Q: How does a binder grip a site where charged, polar and nonpolar groups lie side by side, spread over helices and loops? Here the target is an Nlp family transcriptional regulator from Magnetovibrionaceae, and the binder is a nanobody.

Target sequence: MAKQKDTHWWDVKAALGKKGISLSEVALRHGVSTAAIAKIKRVPNARLQSAIAEVLGAAPQDIWPSRYYVSSGRPVRPSTWLRKNNRTMRRAHVKKSEAA

Starting nanobody: EVQLVESGGGLVQTGGSLRLSCTASGSTSLNYNSGWYRQVPGTQYELVAGIGFFGNTEYEDSVKGRFTISRDNAKNTLYLQMNSLKPEDTGMYYCAGRFSRRRLLSWGQGTQVTVSS

In silico complex, binder last:
């Protein structure tokens, strides 16, 4: 069954902005770099996706439907998701030898 | 248990209009992702129109410009305005979506839309 589209990253950022909260602030609260949370644009991360969704008052499944199984609501593994979307984790932005 | 009741289907001539409604029973809100699906007999359900948590809408290419999805959270109701109907739009239309953090996709009984030439 076809799922609805994921929320565009700019719309996610705009929604956070309307709440007065930046991606940098979410990153700080969760002990990760701003670069790490920005990678969610291209690479699934269920923990950080849940963190953003909580700020927005949403379920992460409603923001990124493609990143969760419909029946269980469980996250799709990043490697599986990237393969389905013609991507790999090492090609998302930086090669492993250049890890951020 | 959440129940969905679709209504507004019927027989209409080519070029006509129909407005579908879907009401969720109980205290469940339609604030989450929801949409209208249709089924060609013996095949998968296809998403005709969707409306997301943020109010963003999306449409199947064949219905863009003709169909409009909307939601009234106070009435716990989802709508599909169907204009310029074509015989190809004939089918059973279902309201579906997530109605809570734990309530996954759920379906109503459907409403039949039949477009005569």

A: In the starting model, the nanobody's Asn33 hydrogen bonds to target Asp62, and its Arg98 forms a salt bridge with the same residue. Its Phe53 and Phe54 cover largely nonpolar surface, while Glu58 and several framework residues meet the target's N-terminal segment. Numbering runs sequentially along each chain, without an antibody scheme. All structures and outcomes here are computed predictions, with no measurements behind them.

Q: Each step mutates the working design, the best nanobody so far. What does Ser34Leu do in CDR1, the first binding loop?

A: It is predicted to be damaging. Ser34 hydrogen bonds through its backbone to target Gln4, whereas the leucine variant cannot be placed reliably. Crowding is possible, but that is an inference.

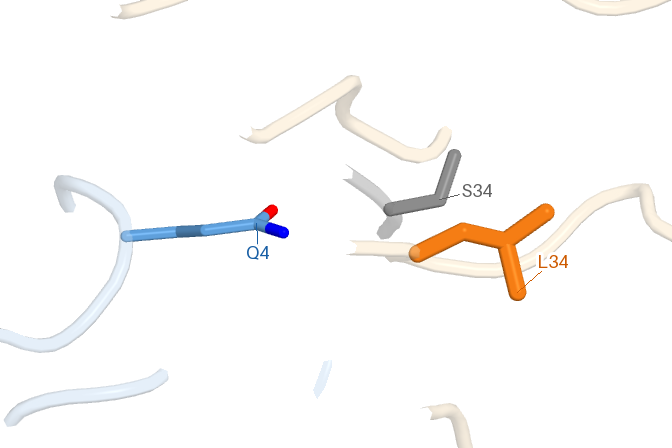
Ser34Leu beside target Gln4, with the old side chain gray, the new one orange and target residues blue. In every panel, a dashed line is a polar contact in that particular model; the description keeps to bonds found in a majority of the models.

Q: What about Glu58Asp in CDR2?

A: Predicted affinity falls. Glu58 lies against target Gln4 and Lys5 and hydrogen bonds to the Lys5 backbone. Aspartate keeps the charge but is one carbon shorter, so it may not reach; there is no dependable model to check.

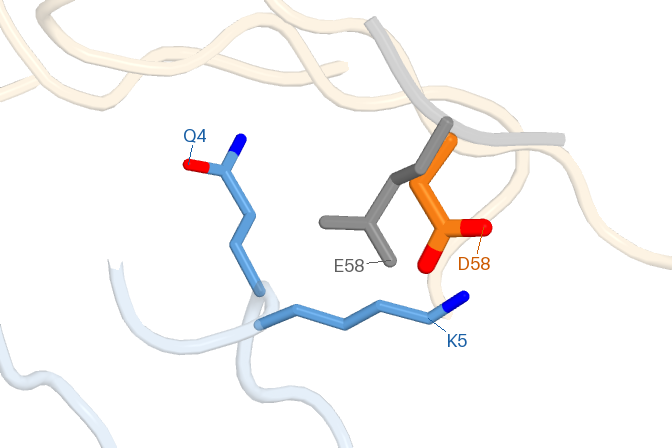
Glu58Asp with target Gln4 and Lys5.

Q: And Ser34Ala?

A: It is predicted to be tolerated, without a gain, so serine stays. The backbone hydrogen bond to target Gln4 fades to a marginal contact, while binder Arg101 settles against target Ala58. The serine hydroxyl appears dispensable.

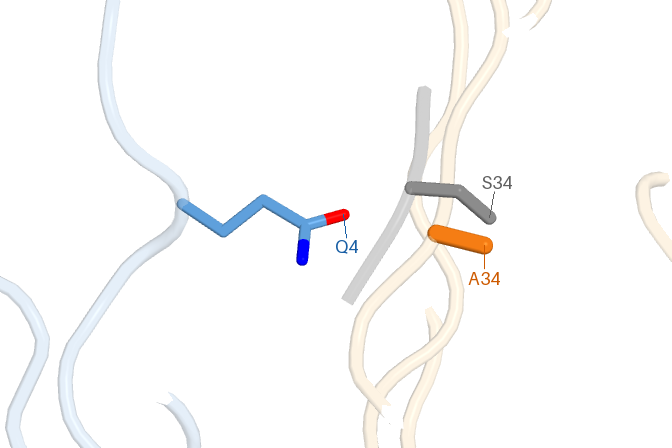
Ser34Ala beside target Gln4.

Q: How does Leu105Asn fare in CDR3?

A: Predicted binding is essentially unchanged, and leucine stays. It only grazes target Met1 and Val70, and asparagine finds no lasting partner. Binder Arg98 also loses contact with target Gln61, apparently at little cost.

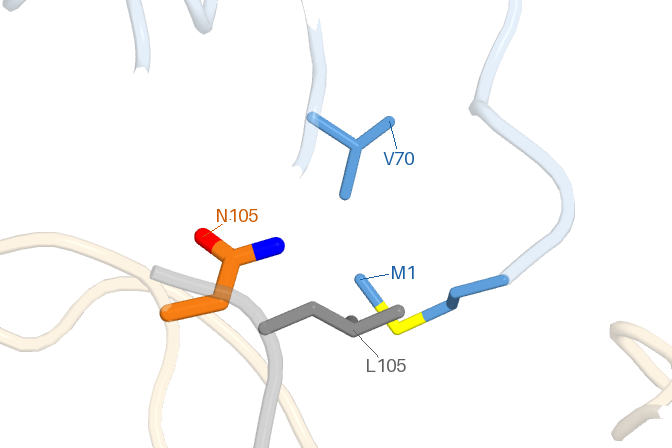
Leu105Asn with target Met1 and Val70.

Q: What happens with Phe53Arg in CDR2?

A: The predicted effect is strongly negative. The phenylalanine ring rests on target Gly57 and Ala58, which offer no negative charge to balance an arginine. That mismatch is a plausible cause, though the variant's placement is too uncertain to confirm it.

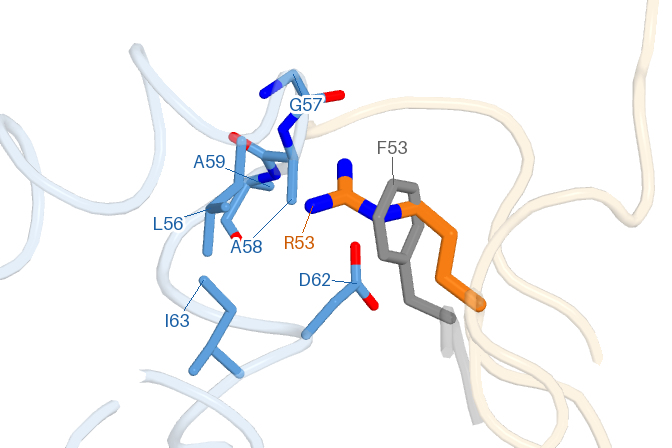
Phe53Arg laid onto the earlier design's pose, with target Leu56, Gly57, Ala58, Ala59, Asp62 and Ile63.

Q: And next door, Gly52Asn?

A: It is predicted to be advantageous and enters the working design. Glycine brushes target Gln4, and asparagine extends that light contact to Thr7. An amide suits such polar neighbors, but binder Asn33 loses the hydrogen bond from its backbone to target Asp62, so the contacts do not readily explain the gain.

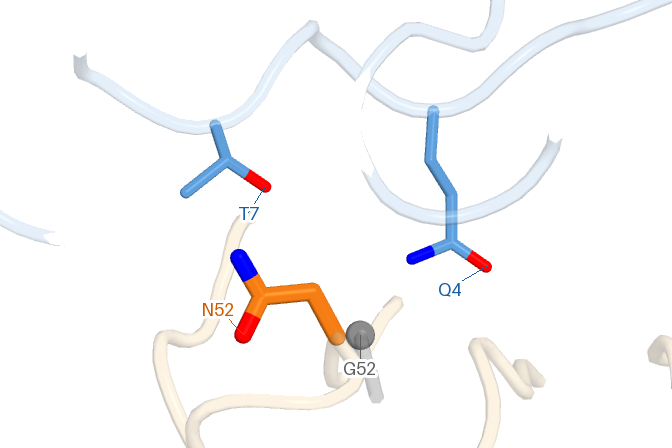
Gly52Asn with target Gln4 and Thr7.

Q: What does Tyr32Gly do in CDR1?

A: Predicted affinity rises sharply, and the mutation is kept. Tyrosine leans on target Asp62, which glycine scarcely reaches. However, binder Asn33 regains its backbone hydrogen bond to Asp62, and binder Arg101 closes against target Gly57 and Ala58, although a bond between binder Asn56 and target Asp11 disappears. Removing the ring, or freeing the backbone, may let the neighboring residues seat better.

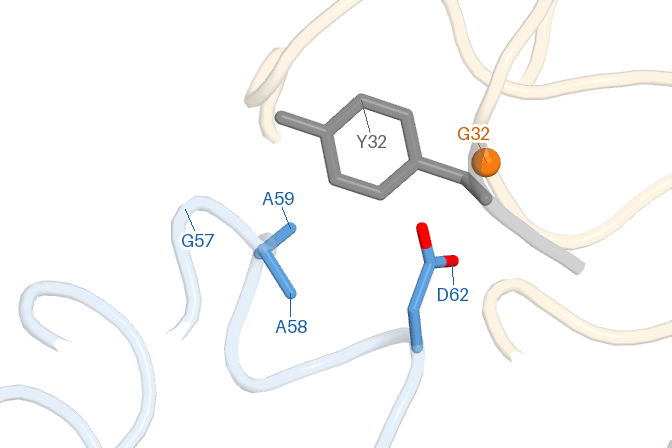
Tyr32Gly with target Gly57, Ala58, Ala59 and Asp62.

Q: How about Gly35Lys in the same loop?

A: It is far inferior by the score. Where glycine hardly meets target Gln4, lysine presses against it and forms a hydrogen bond. Binder Asn33 and Leu47 also gain contacts with the target's N-terminal segment, while Phe54 loses target Leu56. Accommodating a long, charged side chain may cost more than these new contacts return.

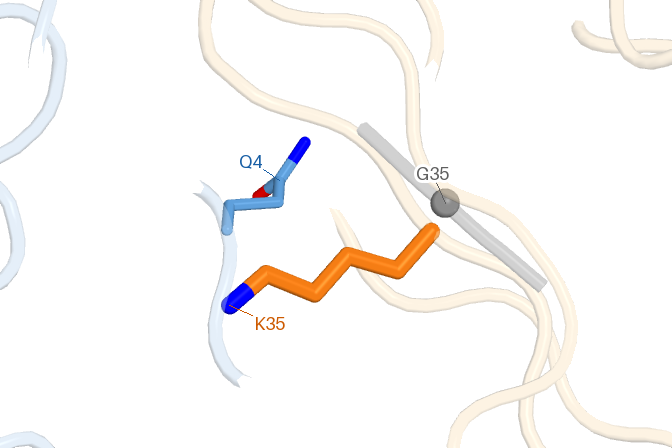
Gly35Lys beside target Gln4.

Q: What follows from Arg101Pro in CDR3?

A: It is predicted to diminish binding greatly. Arginine stretches along target Gly57, Ala58 and Ala59, whereas proline only skims Ala59 and Gln61. Binder Leu104 also trades target Ser72 for Val70. Lost coverage is a likely cause, and proline's rigid backbone may reshape the loop too.

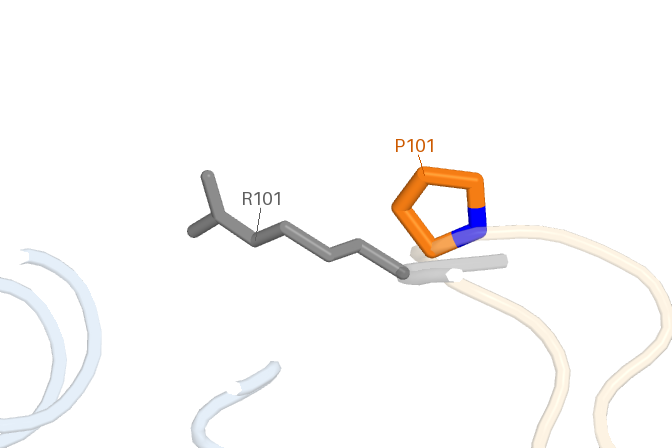
Arg101Pro, with the old binder laid onto the new pose and no target residue near enough to draw.

Q: Back at position 58, what does Glu58Tyr do?

A: Predicted affinity falls steeply. Tyrosine holds no steady contact, giving up glutamate's packing against target Gln4 and Lys5 and its bond to the Lys5 backbone. Binder Asn33 and Ser34 gain contacts with Gln4, but Ile51 loses its bond there, and Phe54 leaves target Leu56 and Ile63. A bulky ring seems a poor substitute for the flexible carboxylate side chain.

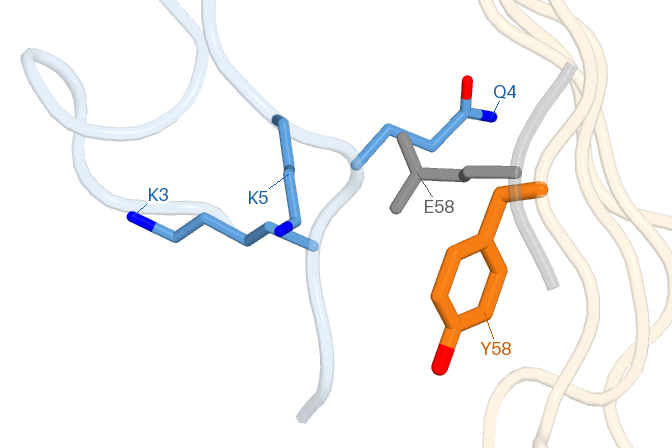
Glu58Tyr with target Lys3, Gln4 and Lys5.

Q: And Phe54Leu in CDR2?

A: This step is predicted to boost binding and is carried forward. Phenylalanine contacts target Thr7, Ala15, Leu56 and Ile63, while leucine sits only lightly by Thr7, Asp11 and Ala15. Meanwhile binder Phe53 leaves target Gly57 and gains Asp62 and Ile63, and binder Ile51 loses its backbone bond to target Gln4. The smaller side chain may give the neighboring ring room for a better fit.

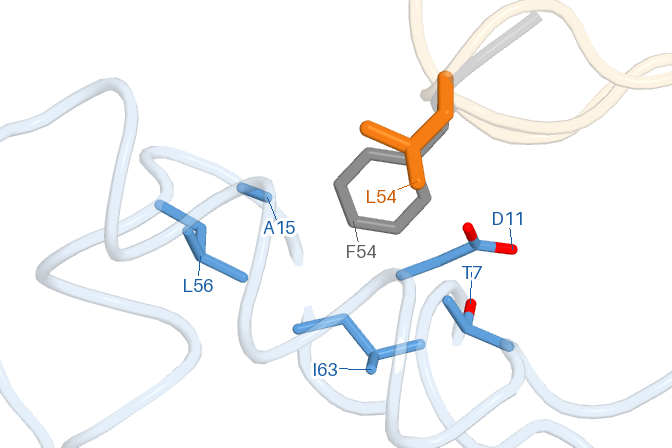
Phe54Leu with target Thr7, Asp11, Ala15, Leu56 and Ile63.

Q: What does Asn33Lys do in CDR1?

A: It is predicted to be severely damaging. Lysine keeps the bond from its own backbone to target Asp62 and adds contact with Gln4, but loses asparagine's hydrogen bond to the Asp62 backbone. Binder Glu58 also stops packing against target Lys5. A positive charge near an aspartate apparently cannot replace a well-placed amide.

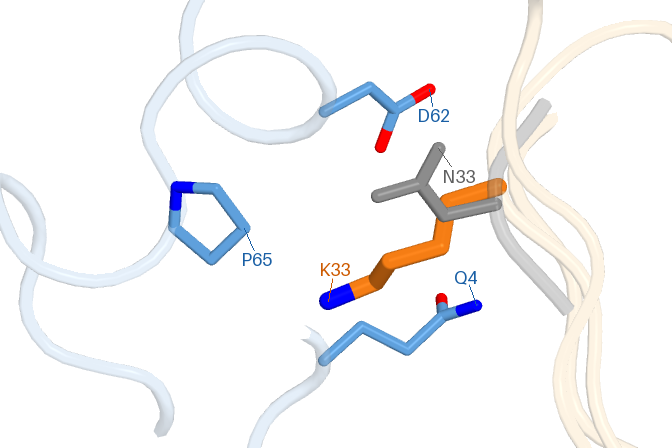
Asn33Lys with target Gln4, Asp62 and Pro65.

Q: How does Glu58Ile compare with the working design?

A: It is inferior by the score. Isoleucine still touches target Lys5, but its side chain cannot form the hydrogen bond, and both it and binder Leu47 lose target Gln4. New contacts from binder Asn33, Ser34 and Arg98 do not make up the difference. Together with aspartate and tyrosine, this suggests that both reach and polar chemistry matter here.

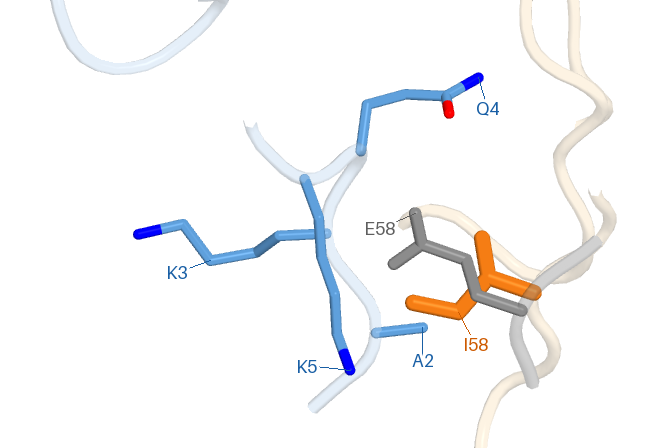
Glu58Ile with target Ala2, Lys3, Gln4 and Lys5.

Q: What about Asn33Gln?

A: The predicted effect is large and negative. Like lysine, glutamine contacts target Gln4 and Asp62 and keeps the bond from its own backbone, yet loses the one to Asp62's backbone. Binder Phe53, Asn56 and Arg98 gain contacts, while Arg101 loses its bond to the target Ala58 backbone. One extra carbon probably puts the amide out of position.

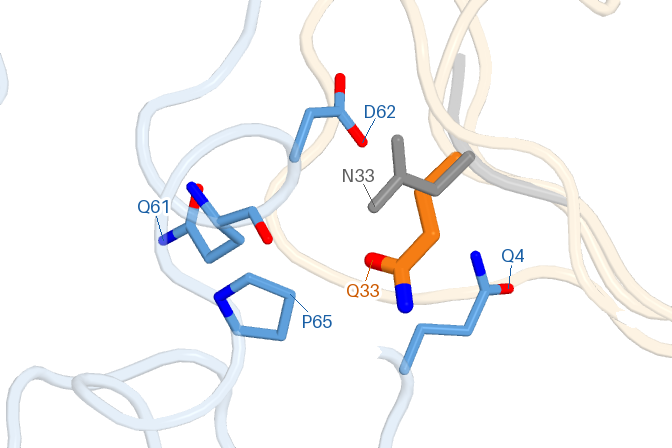
Asn33Gln with target Gln4, Gln61, Asp62 and Pro65.

Q: What does Phe53Arg do now that Leu54 is its neighbor?

A: Predicted affinity falls by a wide margin. The ring now lies against target Thr7, Ala58, Asp62 and Ile63, and arginine retains only Ala58. The nanobody shifts on the target, and its Arg101 loses target Ala59. This patch seems to favor a nonpolar ring over a charged chain in either background.

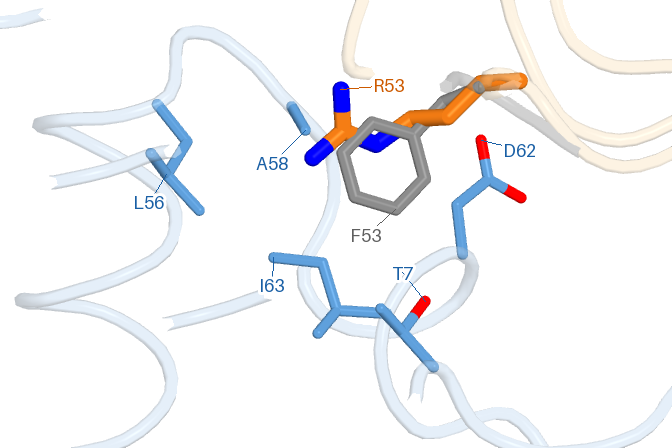
Phe53Arg with target Thr7, Leu56, Ala58, Asp62 and Ile63.

Q: And Ser34Asn in CDR1?

A: It is predicted to diminish binding. Serine by now only brushes target Gln4, as does asparagine. Elsewhere binder Tyr37, Ile51 and Arg98 gain contacts, but Tyr45 loses target Met1, and Arg101 loses target Glu54 and its bond to the Ala58 backbone. With leucine also damaging and alanine tolerated, position 34 appears to prefer a small side chain.

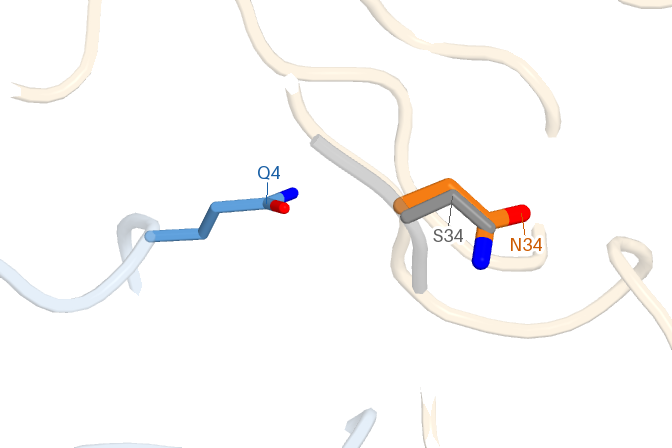
Ser34Asn beside target Gln4.

Q: How does Arg102Gln fare in CDR3?

A: The predicted effect is neutral, and arginine stays. It makes only a glancing contact with target Ala59, as glutamine does with Ala59 and Gln61, while binder Arg98 picks up Gln61. The charge at position 102 seems to contribute little.

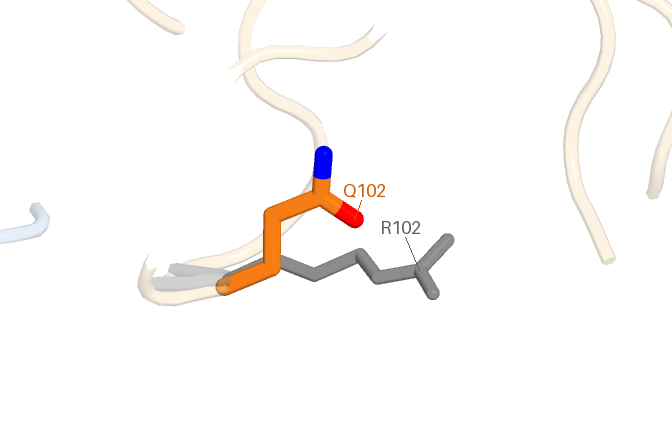
Arg102Gln, with no target residue near enough to draw.

Q: Which design comes out best overall?

A: It is Tyr32Gly + Gly52Asn + Phe54Leu, which is far superior to the start by the score and has a confidently predicted interface. None of the three new residues is a main contact, so they may act through their neighbors.

Final nanobody: EVQLVESGGGLVQTGGSLRLSCTASGSTSLNGNSGWYRQVPGTQYELVAGINFLGNTEYEDSVKGRFTISRDNAKNTLYLQMNSLKPEDTGMYYCAGRFSRRRLLSWGQGTQVTVSS

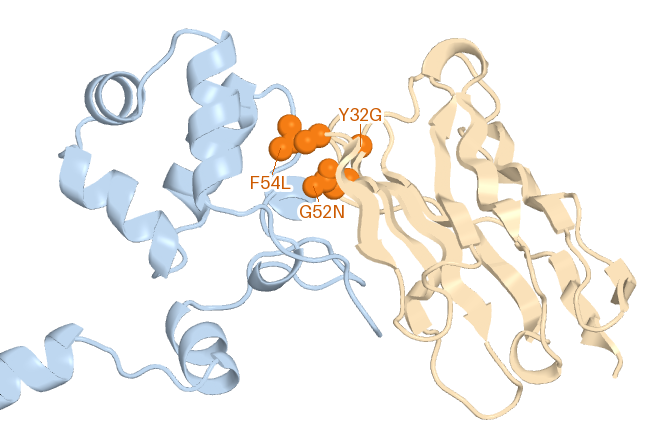
The final complex, with the target pale blue, the binder pale orange and the changes Tyr32Gly + Gly52Asn + Phe54Leu as orange spheres.

Q: So what does this target want from a binder?

A: The predictions favor a precise hold on target Asp62, with the short amide of binder Asn33 bonding to its backbone and Arg98 pairing with its charge. They favor a nonpolar ring at binder position 53 against target Thr7, Ala58 and Ile63, a glutamate at 58 that reaches the target Lys5 backbone, and a long arginine at 101 along target Gly57 to Ala59. Binder Tyr45, Leu47 and Trp107 meet the target's N-terminal segment, and binder Arg103 and Leu104 meet target Ser72, though no step tests these five.

Around this core, the predictions favor glycine at binder positions 32 and 35, a small residue at 34, asparagine at 52 and leucine at 54, with some latitude at 102 and 105. They argue against longer side chains at 33, lysine at 35, arginine at 53, proline at 101, and shortening or removing the acid at 58. Even a conservative swap can lower predicted affinity here, and added contacts do not necessarily raise it.